# Editing a nanobody against an Enterobacteriaceae cytochrome

The target was a protein from Enterobacteriaceae annotated as a cytochrome, and its sequence may represent only one domain. The nanobody's site combined a short, aromatic-rich strand with a helical surface and the neighbouring loops.

Target sequence: MTNETKPLTDFDQMMKDLSAENKPVEFGKYTFYVRPMTVAEYNIHTENDDKLSRDEETIFRCTMNKDGSQMFTNIEQVKLLNVQLRRVLIGNIAHLTLYIDPAVFEKK

Starting nanobody: QVQLVESGGGLVQAGGSLRLSCVVSGSISSFNIMGWYRQAPGKQRELVAAINSDGYTVYVDSVKGRFTISKDNAKKTVYLQMNSLKPEDTADYFCNLKQFGKEVRNVWGQGTQVTVSS

Structure prediction before any mutation:
Amino acid sequence: MTNETKPLTDFDQMMKDLSAENKPVEFGKYTFYVRPMTVAEYNIHTENDDKLSRDEETIFRCTMNKDGSQMFTNIEQVKLLNVQLRRVLIGNIAHLTLYIDPAVFEKK
Amino acid sequence: QVQLVESGGGLVQAGGSLRLSCVVSGSISSFNIMGWYRQAPGKQRELVAAINSDGYTVYVDSVKGRFTISKDNAKKTVYLQMNSLKPEDTADYFCNLKQFGKEVRNVWGQGTQVTVSS
Repeated sequence: MTNETKPLTDFDQMMKDLSAENKPVEFGKYTFYVRPMTVAEYNIHTENDDKLSRDEETIFRCTMNKDGSQMFTNIEQVKLLNVQLRRVLIGNIAHLTLYIDPAVFEKK
Repeated sequence: QVQLVESGGGLVQAGGSLRLSCVVSGSISSFNIMGWYRQAPGKQRELVAAINSDGYTVYVDSVKGRFTISKDNAKKTVYLQMNSLKPEDTADYFCNLKQFGKEVRNVWGQGTQVTVSS
């Protein structure tokens, strides 16, 4: 356990550990990176009843380059991905958003 | 290294047509997206149209029905046929190649100016 006299640094480090590092997602010989939705993005996602636009918007927001910048510059580009890739991306984004690996807490 | 060279821009009256070309030098990955973007003075660069390695295309609403993106794989060239041009289409047009692999690589051309007079 870190020193309790470092309140902001310890909390900032915990939030960083709980914030997804961009997760590599393998699709054949290709590597993509995803991050979890923020709380605000999750609310937008769950309130959108149109599954196609909902998933496209989430893939657009949460698919990253390795350096952390956003991979797509326009949501229309997401429509150029095949169905299997879109399912893999949205599945991994959802998993990261909804599950926290207990081992993350043990790294400290 | 991969380079993109655009051509075909120019001055045209409203209602006219232009065909832009973008020639790729270098290796292109088997999974890629090529596209045309445009940037008017003082505005952000925006997508116009894109085409993937399988030939599927997308367009932004403002150009649907007027612009057509296509490609010639043998010549490593992507085209933008622009019909029924409007003054609001005036911009620098840029070609982009997004190549997928272990890392995604984005390559941009230098741009070609399209000016549509009324």

All structures and outcomes described here were predicted by computation, and none was measured in an experiment. Numbering runs sequentially along each chain rather than following an antibody scheme.

In the starting model, CDR1 and CDR3 met the target's strand at Tyr30, Thr31 and Phe32, and CDR3 also reached its Lys66 and Met71. CDR2 sat over target Leu80, while the framework met target Thr73, Asn74 and Gln77. A script chose the edits, all in the nanobody. Each design was built on the best one so far, called the template, and compared with it.

## Design 1: F31V and G101Q

Phe31 in CDR1 rested against target Tyr30 and Leu85, and Gly101 in CDR3 shared a backbone hydrogen bond with target Thr31. Changing them to valine and glutamine was expected to reduce affinity sharply. The nanobody could no longer be placed reliably. Lost aromatic surface or a disturbed CDR3 backbone could have been responsible, and neither edit was kept.

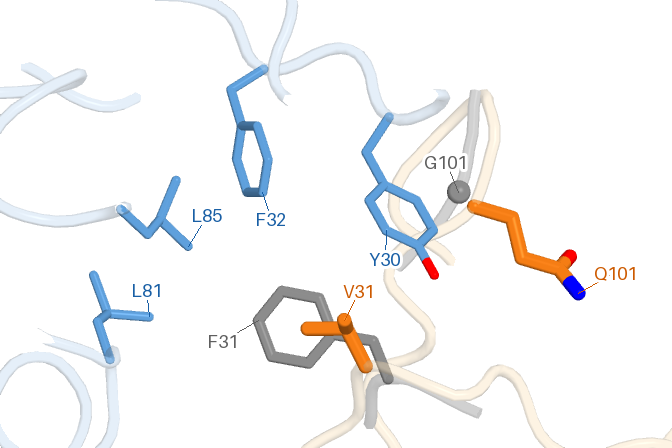
F31V and G101Q near target Tyr30, Phe32, Leu81 and Leu85, with old side chains gray, new ones orange and target residues blue. Only one of the repeated predictions is pictured each time, with dashes for its possible hydrogen bonds; the text goes by what most predictions agree on, which may be fewer bonds.

## Design 2: G101S

Serine alone replaced Gly101, the backbone partner of target Thr31. Predicted affinity fell steeply, so the template stayed. No dependable complex emerged. Glycine allows backbone angles that other residues find costly, and the loop may have needed that freedom to meet the target's strand.

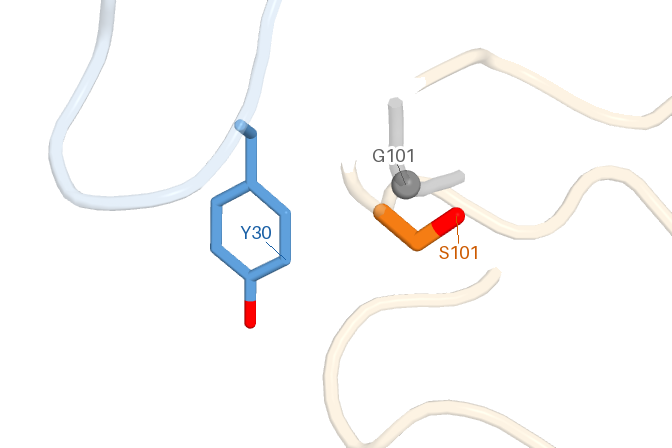
G101S beside target Tyr30.

## Design 3: N52H and Y56Q

In CDR2, Asn52 lay against target Leu80 and hydrogen-bonded to its backbone, while Tyr56 only grazed it. Histidine and glutamine in their places were expected to reduce affinity greatly and were dropped. The binding orientation became uncertain. A histidine ring may not have reproduced the amide's hydrogen bond geometry, although Y56Q could also have contributed.

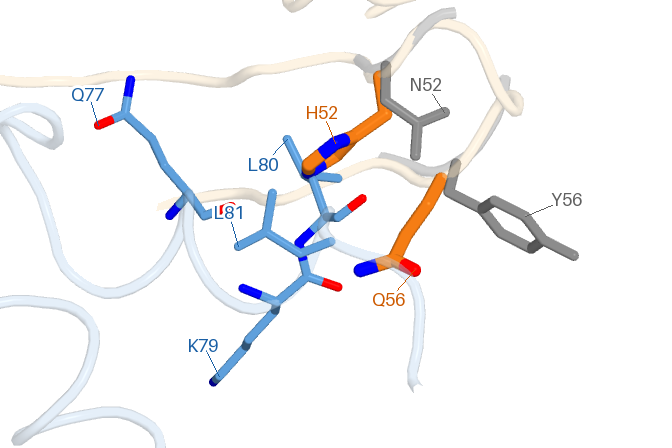
N52H and Y56Q overlaid on the template's pose, near target Gln77, Lys79, Leu80 and Leu81.

## Design 4: Y56R and G101V

Tyr56, at the fringe of target Leu80, became arginine, and Gly101, bonded to target Thr31, became valine. This pair was expected to reduce affinity, leaving the template in place. The new contacts were unreliable. Valine's restricted backbone plausibly suited the loop poorly, but nothing in the contacts explained why the loss was milder than with serine.

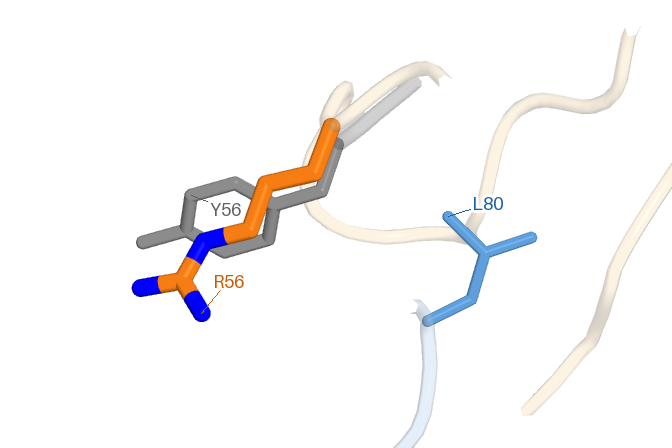
Y56R beside target Leu80.

## Design 5: V58T and Y59F

Val58 in CDR2 leaned on target Glu76 and Leu80, and the nanobody's Tyr59 brushed the same glutamate. With threonine and phenylalanine there, a large reduction in affinity was expected, and both were discarded. The model found no convincing placement. Threonine has valine's shape but swaps a methyl for a hydroxyl, which may have been costly against leucine. The two edits were not separated.

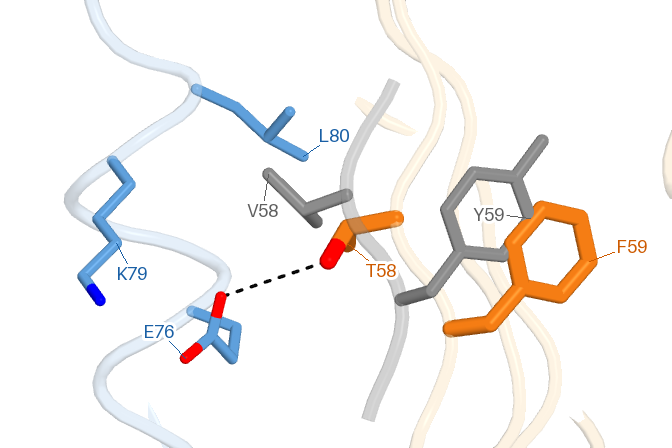
V58T and Y59F near target Glu76, Lys79 and Leu80.

## Design 6: A50W

Ala50 in CDR2, which made only marginal contact with target Leu80, became tryptophan. The edit was expected to reduce affinity severely and was not kept. No clear binding mode remained. The large indole probably had too little room, since a light contact need not mean an empty cavity.

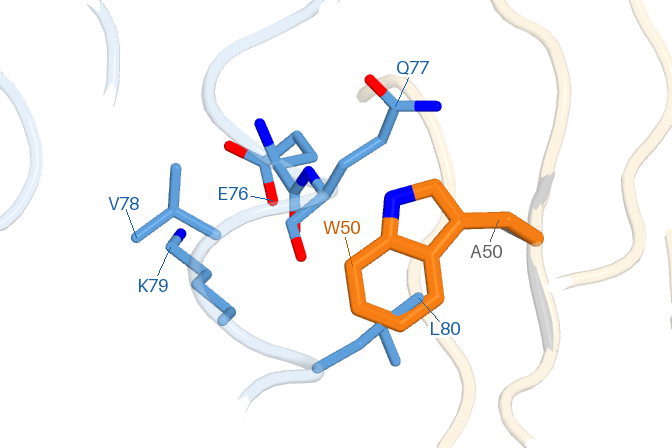
A50W overlaid on the template's pose, against target residues Glu76 through Leu80.

## Design 7: G101A

Alanine added just a methyl to Gly101, whose backbone bonded to target Thr31. Expected affinity dropped far below the template's, and the complex was poorly defined. Together with serine, this suggested a need for glycine's conformational freedom, whatever the polarity of the replacement.

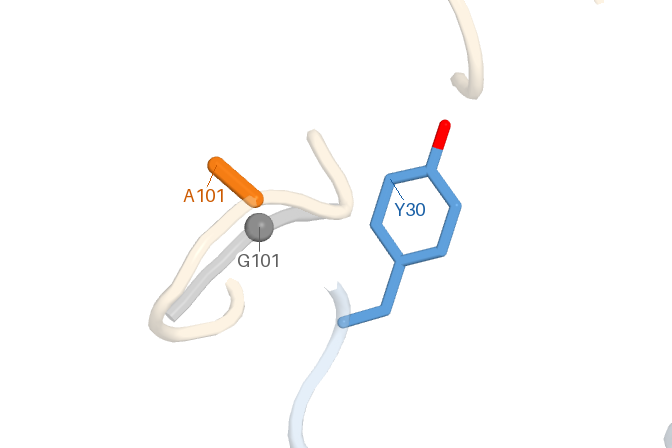
G101A beside target Tyr30.

## Design 8: N52I and F100V

Isoleucine replaced Asn52, which bonded to the backbone of target Leu80. Valine replaced Phe100, which nestled among target Tyr30, Phe32 and Met71. The combination was expected to reduce affinity strongly and was set aside. It gave no trustworthy structure. One edit removed a hydrogen-bonding amide and the other a well-surrounded ring, so either could have explained the loss.

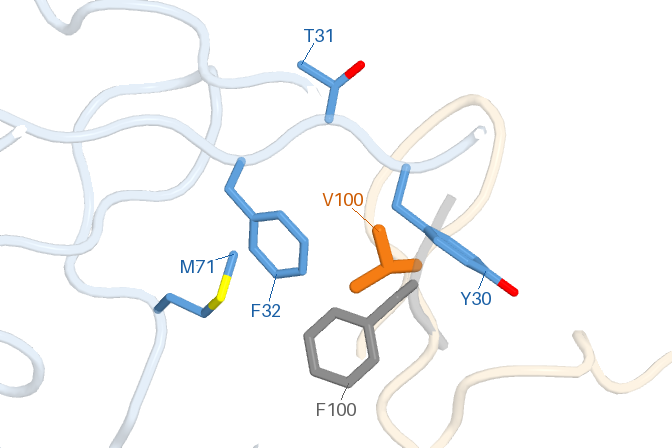
F100V overlaid on the template's pose, among target Tyr30, Thr31, Phe32 and Met71.

## Design 9: K102E

Lys102 in CDR3 only skimmed target Lys29 and Thr31. Reversing its charge was expected to reduce affinity substantially, so lysine stayed. The variant's position on the target was unresolved. Such faint contacts did not explain the size of the loss, though repulsion from nearby target Glu26 was one possibility.

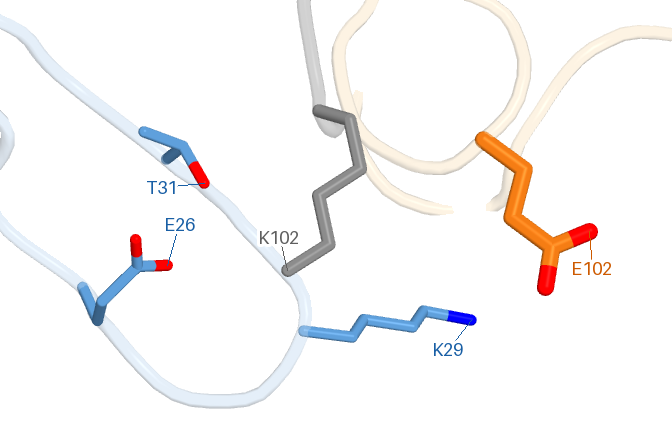
K102E overlaid on the template's pose, near target Glu26, Lys29 and Thr31.

## Design 10: S30K and N52K

Lysines replaced Ser30, hydrogen-bonded to target Tyr30, and Asn52, hydrogen-bonded to the backbone of target Leu80. The prediction was for much lower affinity, and neither was retained. No reliable contacts could be read. Long, charged side chains were probably poor substitutes at these close polar contacts, though their separate effects were unknown.

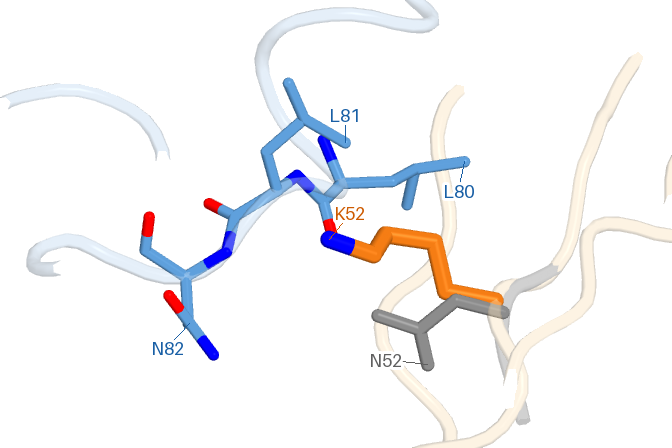
N52K overlaid on the template's pose, near target Leu80, Leu81 and Asn82.

## Design 11: V104R

Val104 in CDR3, which sat against target Met71, became arginine. This was expected to reduce affinity heavily, and the starting sequence remained the template. The model could not settle on a complex. Arginine may have been too long for this spot, and its charge may have been unwelcome near target Lys66.

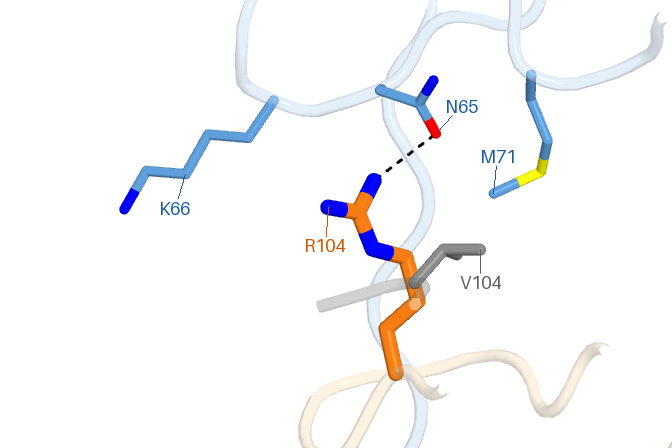
V104R near target Asn65, Lys66 and Met71.

## Design 12: F31L and N96Q

Phe31, against target Tyr30 and Leu85, became leucine, and Asn96 in CDR3, with no consistent target contact, became glutamine. Together they were expected to enhance affinity, and this design became the template. Leu31 kept the contact with target Tyr30 but not Leu85, while Gln96 just reached target Gln77. Glutamine's extra methylene may have brought its amide into range, but neither edit could be credited alone.

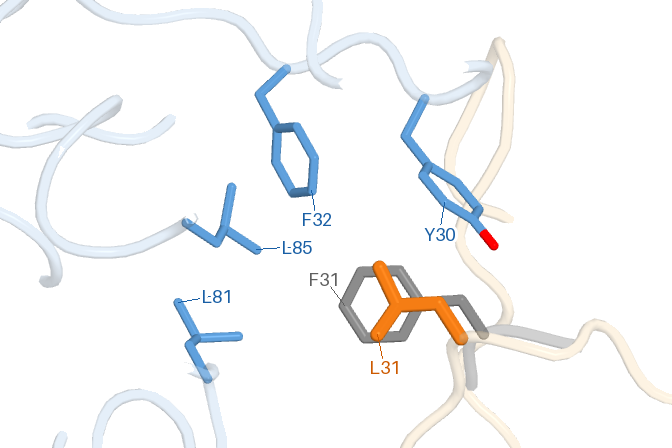
F31L among target Tyr30, Phe32, Leu81 and Leu85.

## Design 13: L31I

Leu31, resting on target Tyr30, was exchanged for its isomer isoleucine. A steep reduction in affinity was expected, so leucine stayed. Ile31 still touched target Tyr30, and the contacts offered no explanation. Branching next to the backbone may have strained CDR1, which would also fit the valine in design 1.

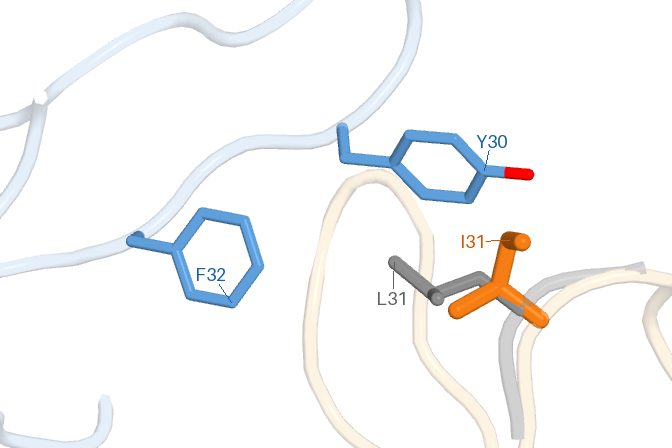
L31I beside target Tyr30 and Phe32.

## Design 14: L31Y and I51N

Tyrosine replaced Leu31 against target Tyr30, and asparagine replaced Ile51, a CDR2 residue that hardly met target Leu80. The pair was expected to reduce affinity greatly and was not adopted. Yet Tyr31 contacted target Tyr30 and Leu85 and hydrogen-bonded to the backbone of target Asn82, while Asn51 stayed peripheral. Position 51 usually faces a nanobody's core, so a polar residue there might have unsettled CDR2.

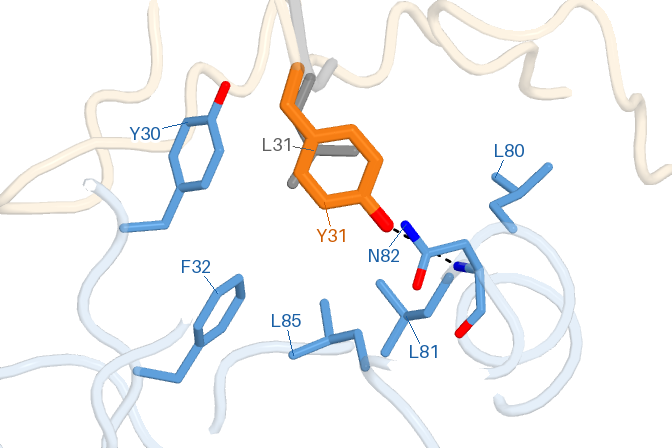
L31Y near target Tyr30, Phe32, Asn82 and Leu85.

## Design 15: L31I and Y59F

Leu31, on target Tyr30, became isoleucine, while Tyr59, in glancing contact with target Glu76, became phenylalanine. Computed affinity was far lower, and the template was unchanged. No credible placement was found. Isoleucine had already been damaging alone, so this said little about Y59F except that it offered no rescue.

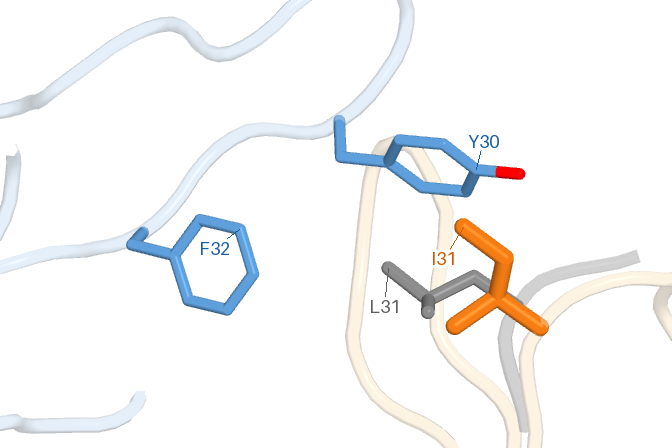
L31I with target Tyr30 and Phe32.

## Design 16: K98R

Lys98 in CDR3 hydrogen-bonded to the backbone of target Met71. Substituting arginine was expected to reduce affinity sharply, and the edit was dropped. Arg98 preserved that bond, but framework Tyr37 lost its hydrogen bond to target Thr73. The broader guanidinium group may have crowded this part of the interface.

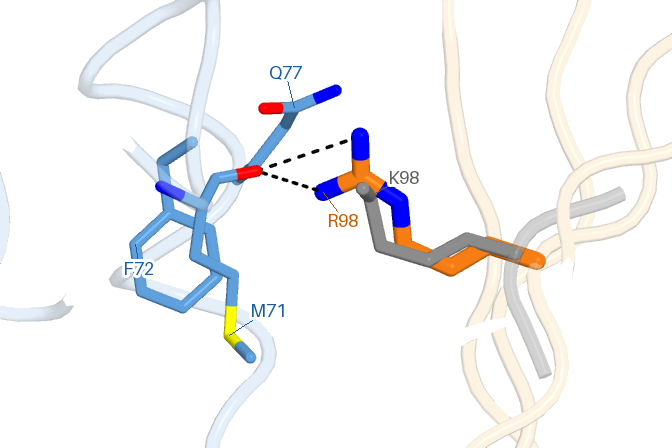
K98R near target Met71, Phe72 and Gln77.

## Design 17: K98L

The same Lys98, bonded to the backbone of target Met71, became leucine. This edit was expected to enhance affinity and was carried into the template.

Leu98 traded the hydrogen bond for packing against target Phe72. The nanobody's Ile33, Tyr37 and Leu47 gained contacts with target Gln77, Thr73 and Glu76, respectively. Meanwhile, Tyr37 lost its hydrogen bond to target Thr73, and nanobody Glu103 lost its packing and salt bridge with target Lys66. A compact hydrophobic residue probably cost less to bury here than either charged one. Because the Tyr37 bond also vanished with arginine, its loss alone was unlikely to explain that earlier result.

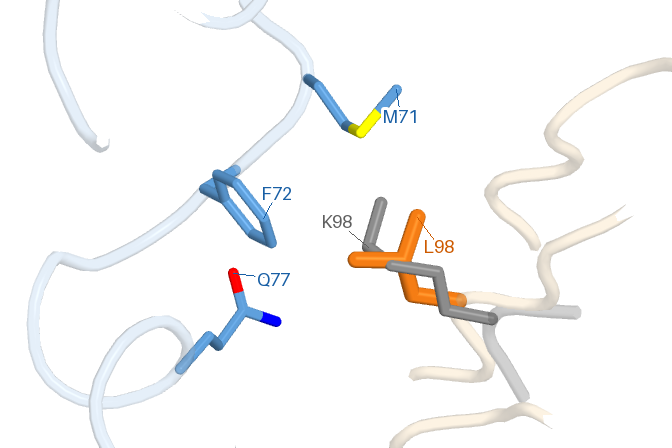
K98L near target Met71, Phe72 and Gln77.

## Design 18: L98R and V104I

Arginine replaced Leu98 on target Phe72, and isoleucine replaced Val104 on target Met71. Affinity was expected to fall a long way, so both were rejected. The resulting arrangement was too uncertain to interpret. Arginine's earlier showing made it the likelier cause, although extra bulk at position 104 could have added to it.

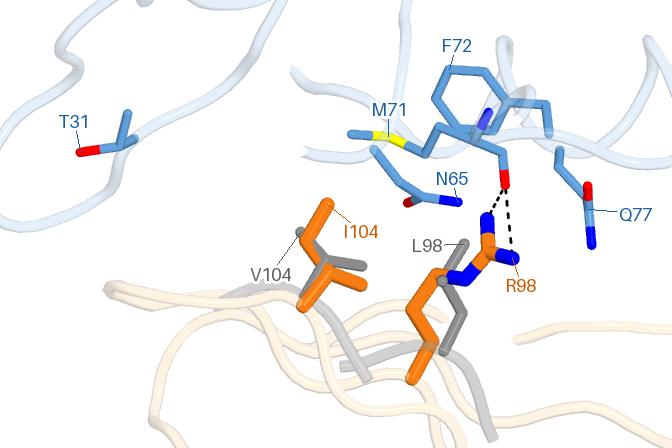
L98R and V104I near target Thr31, Asn65, Met71, Phe72 and Gln77.

## Design 19: L31Y and V104T

Leu31, against target Tyr30, became tyrosine, and Val104, against target Met71, became threonine. These edits were expected to enhance affinity, and both were kept.

Tyr31 lay against target Tyr30 and Leu85 and hydrogen-bonded to the backbone of target Asn82, while Thr104 retained target Met71. Elsewhere in the nanobody, Tyr37 regained its bond to target Thr73, Phe100 reached target Leu81, and Trp108 lost contact with target Thr73. Tyrosine's ring and hydroxyl offered a plausible reason for the gain, but neither edit was isolated. The same tyrosine contacts had appeared in design 14, which pointed to I51N as the problem there, although the templates differed.

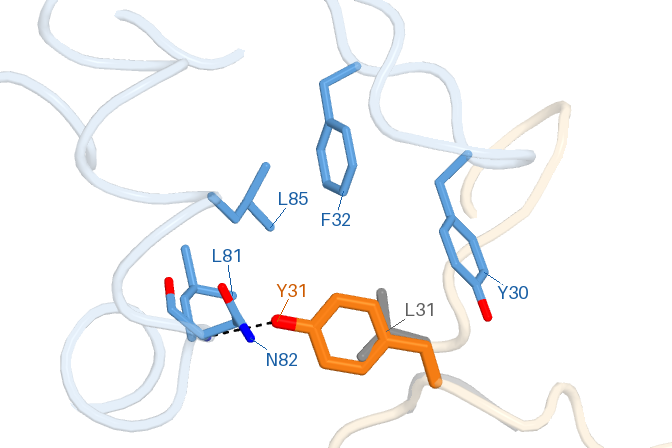
L31Y among target Tyr30, Phe32, Leu81, Asn82 and Leu85.

## The resulting nanobody

Design 19 was the best overall. It carried F31Y, N96Q, K98L and V104T, which together were expected to enhance affinity greatly over the start.

Final sequence: QVQLVESGGGLVQAGGSLRLSCVVSGSISSYNIMGWYRQAPGKQRELVAAINSDGYTVYVDSVKGRFTISKDNAKKTVYLQMNSLKPEDTADYFCQLLQFGKETRNVWGQGTQVTVSS

Its interface was modelled with confidence. In that model, Gln96 hydrogen-bonded to target Thr73 and Gln77, and the salt bridge from Glu103 to target Lys66 was present again.

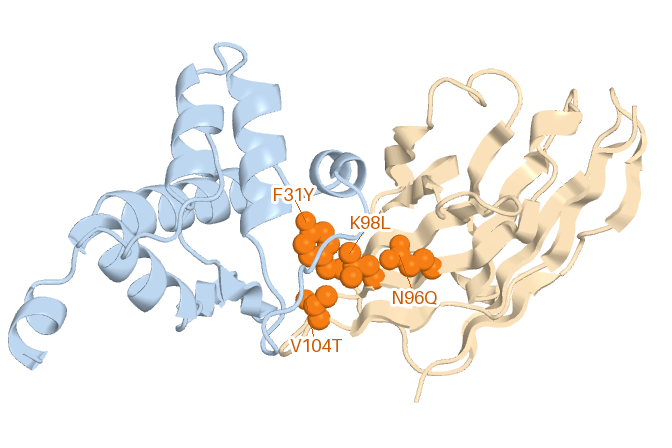
The whole final complex, with the target pale blue, the nanobody pale orange and side chains that differ from the start as orange spheres.

## What this target wants from a binder

The predictions favored hydrophobic cover for the target's Tyr30, Phe32, Met71, Phe72 and Leu85. The nanobody supplied it with aromatic rings at positions 31 and 100, leucine at 98, and a small, uncharged residue at 104. Its Ile33 and Val58 covered target Leu80.

Around that packing, the favored design placed polar groups within close reach of their partners: Ser30 to target Tyr30, Tyr31 and Asn52 to the target's backbone, Tyr37 and Gln96 to target Thr73 and Gln77, and Glu103 to target Lys66. Glycine at 101, paired with the target's strand, was preferred over every replacement tried.

Single edits argued against a side chain at nanobody position 101, isoleucine at 31, tryptophan at 50, arginine at 98 or 104, and glutamate at 102. The case against replacing Asn52, or making positions 51 and 58 polar, was less certain because it came from paired edits. Overall, the predictions favored preserving the CDR3 backbone, placing uncharged side chains against the target's hydrophobic patch, and surrounding them with hydrogen bonds.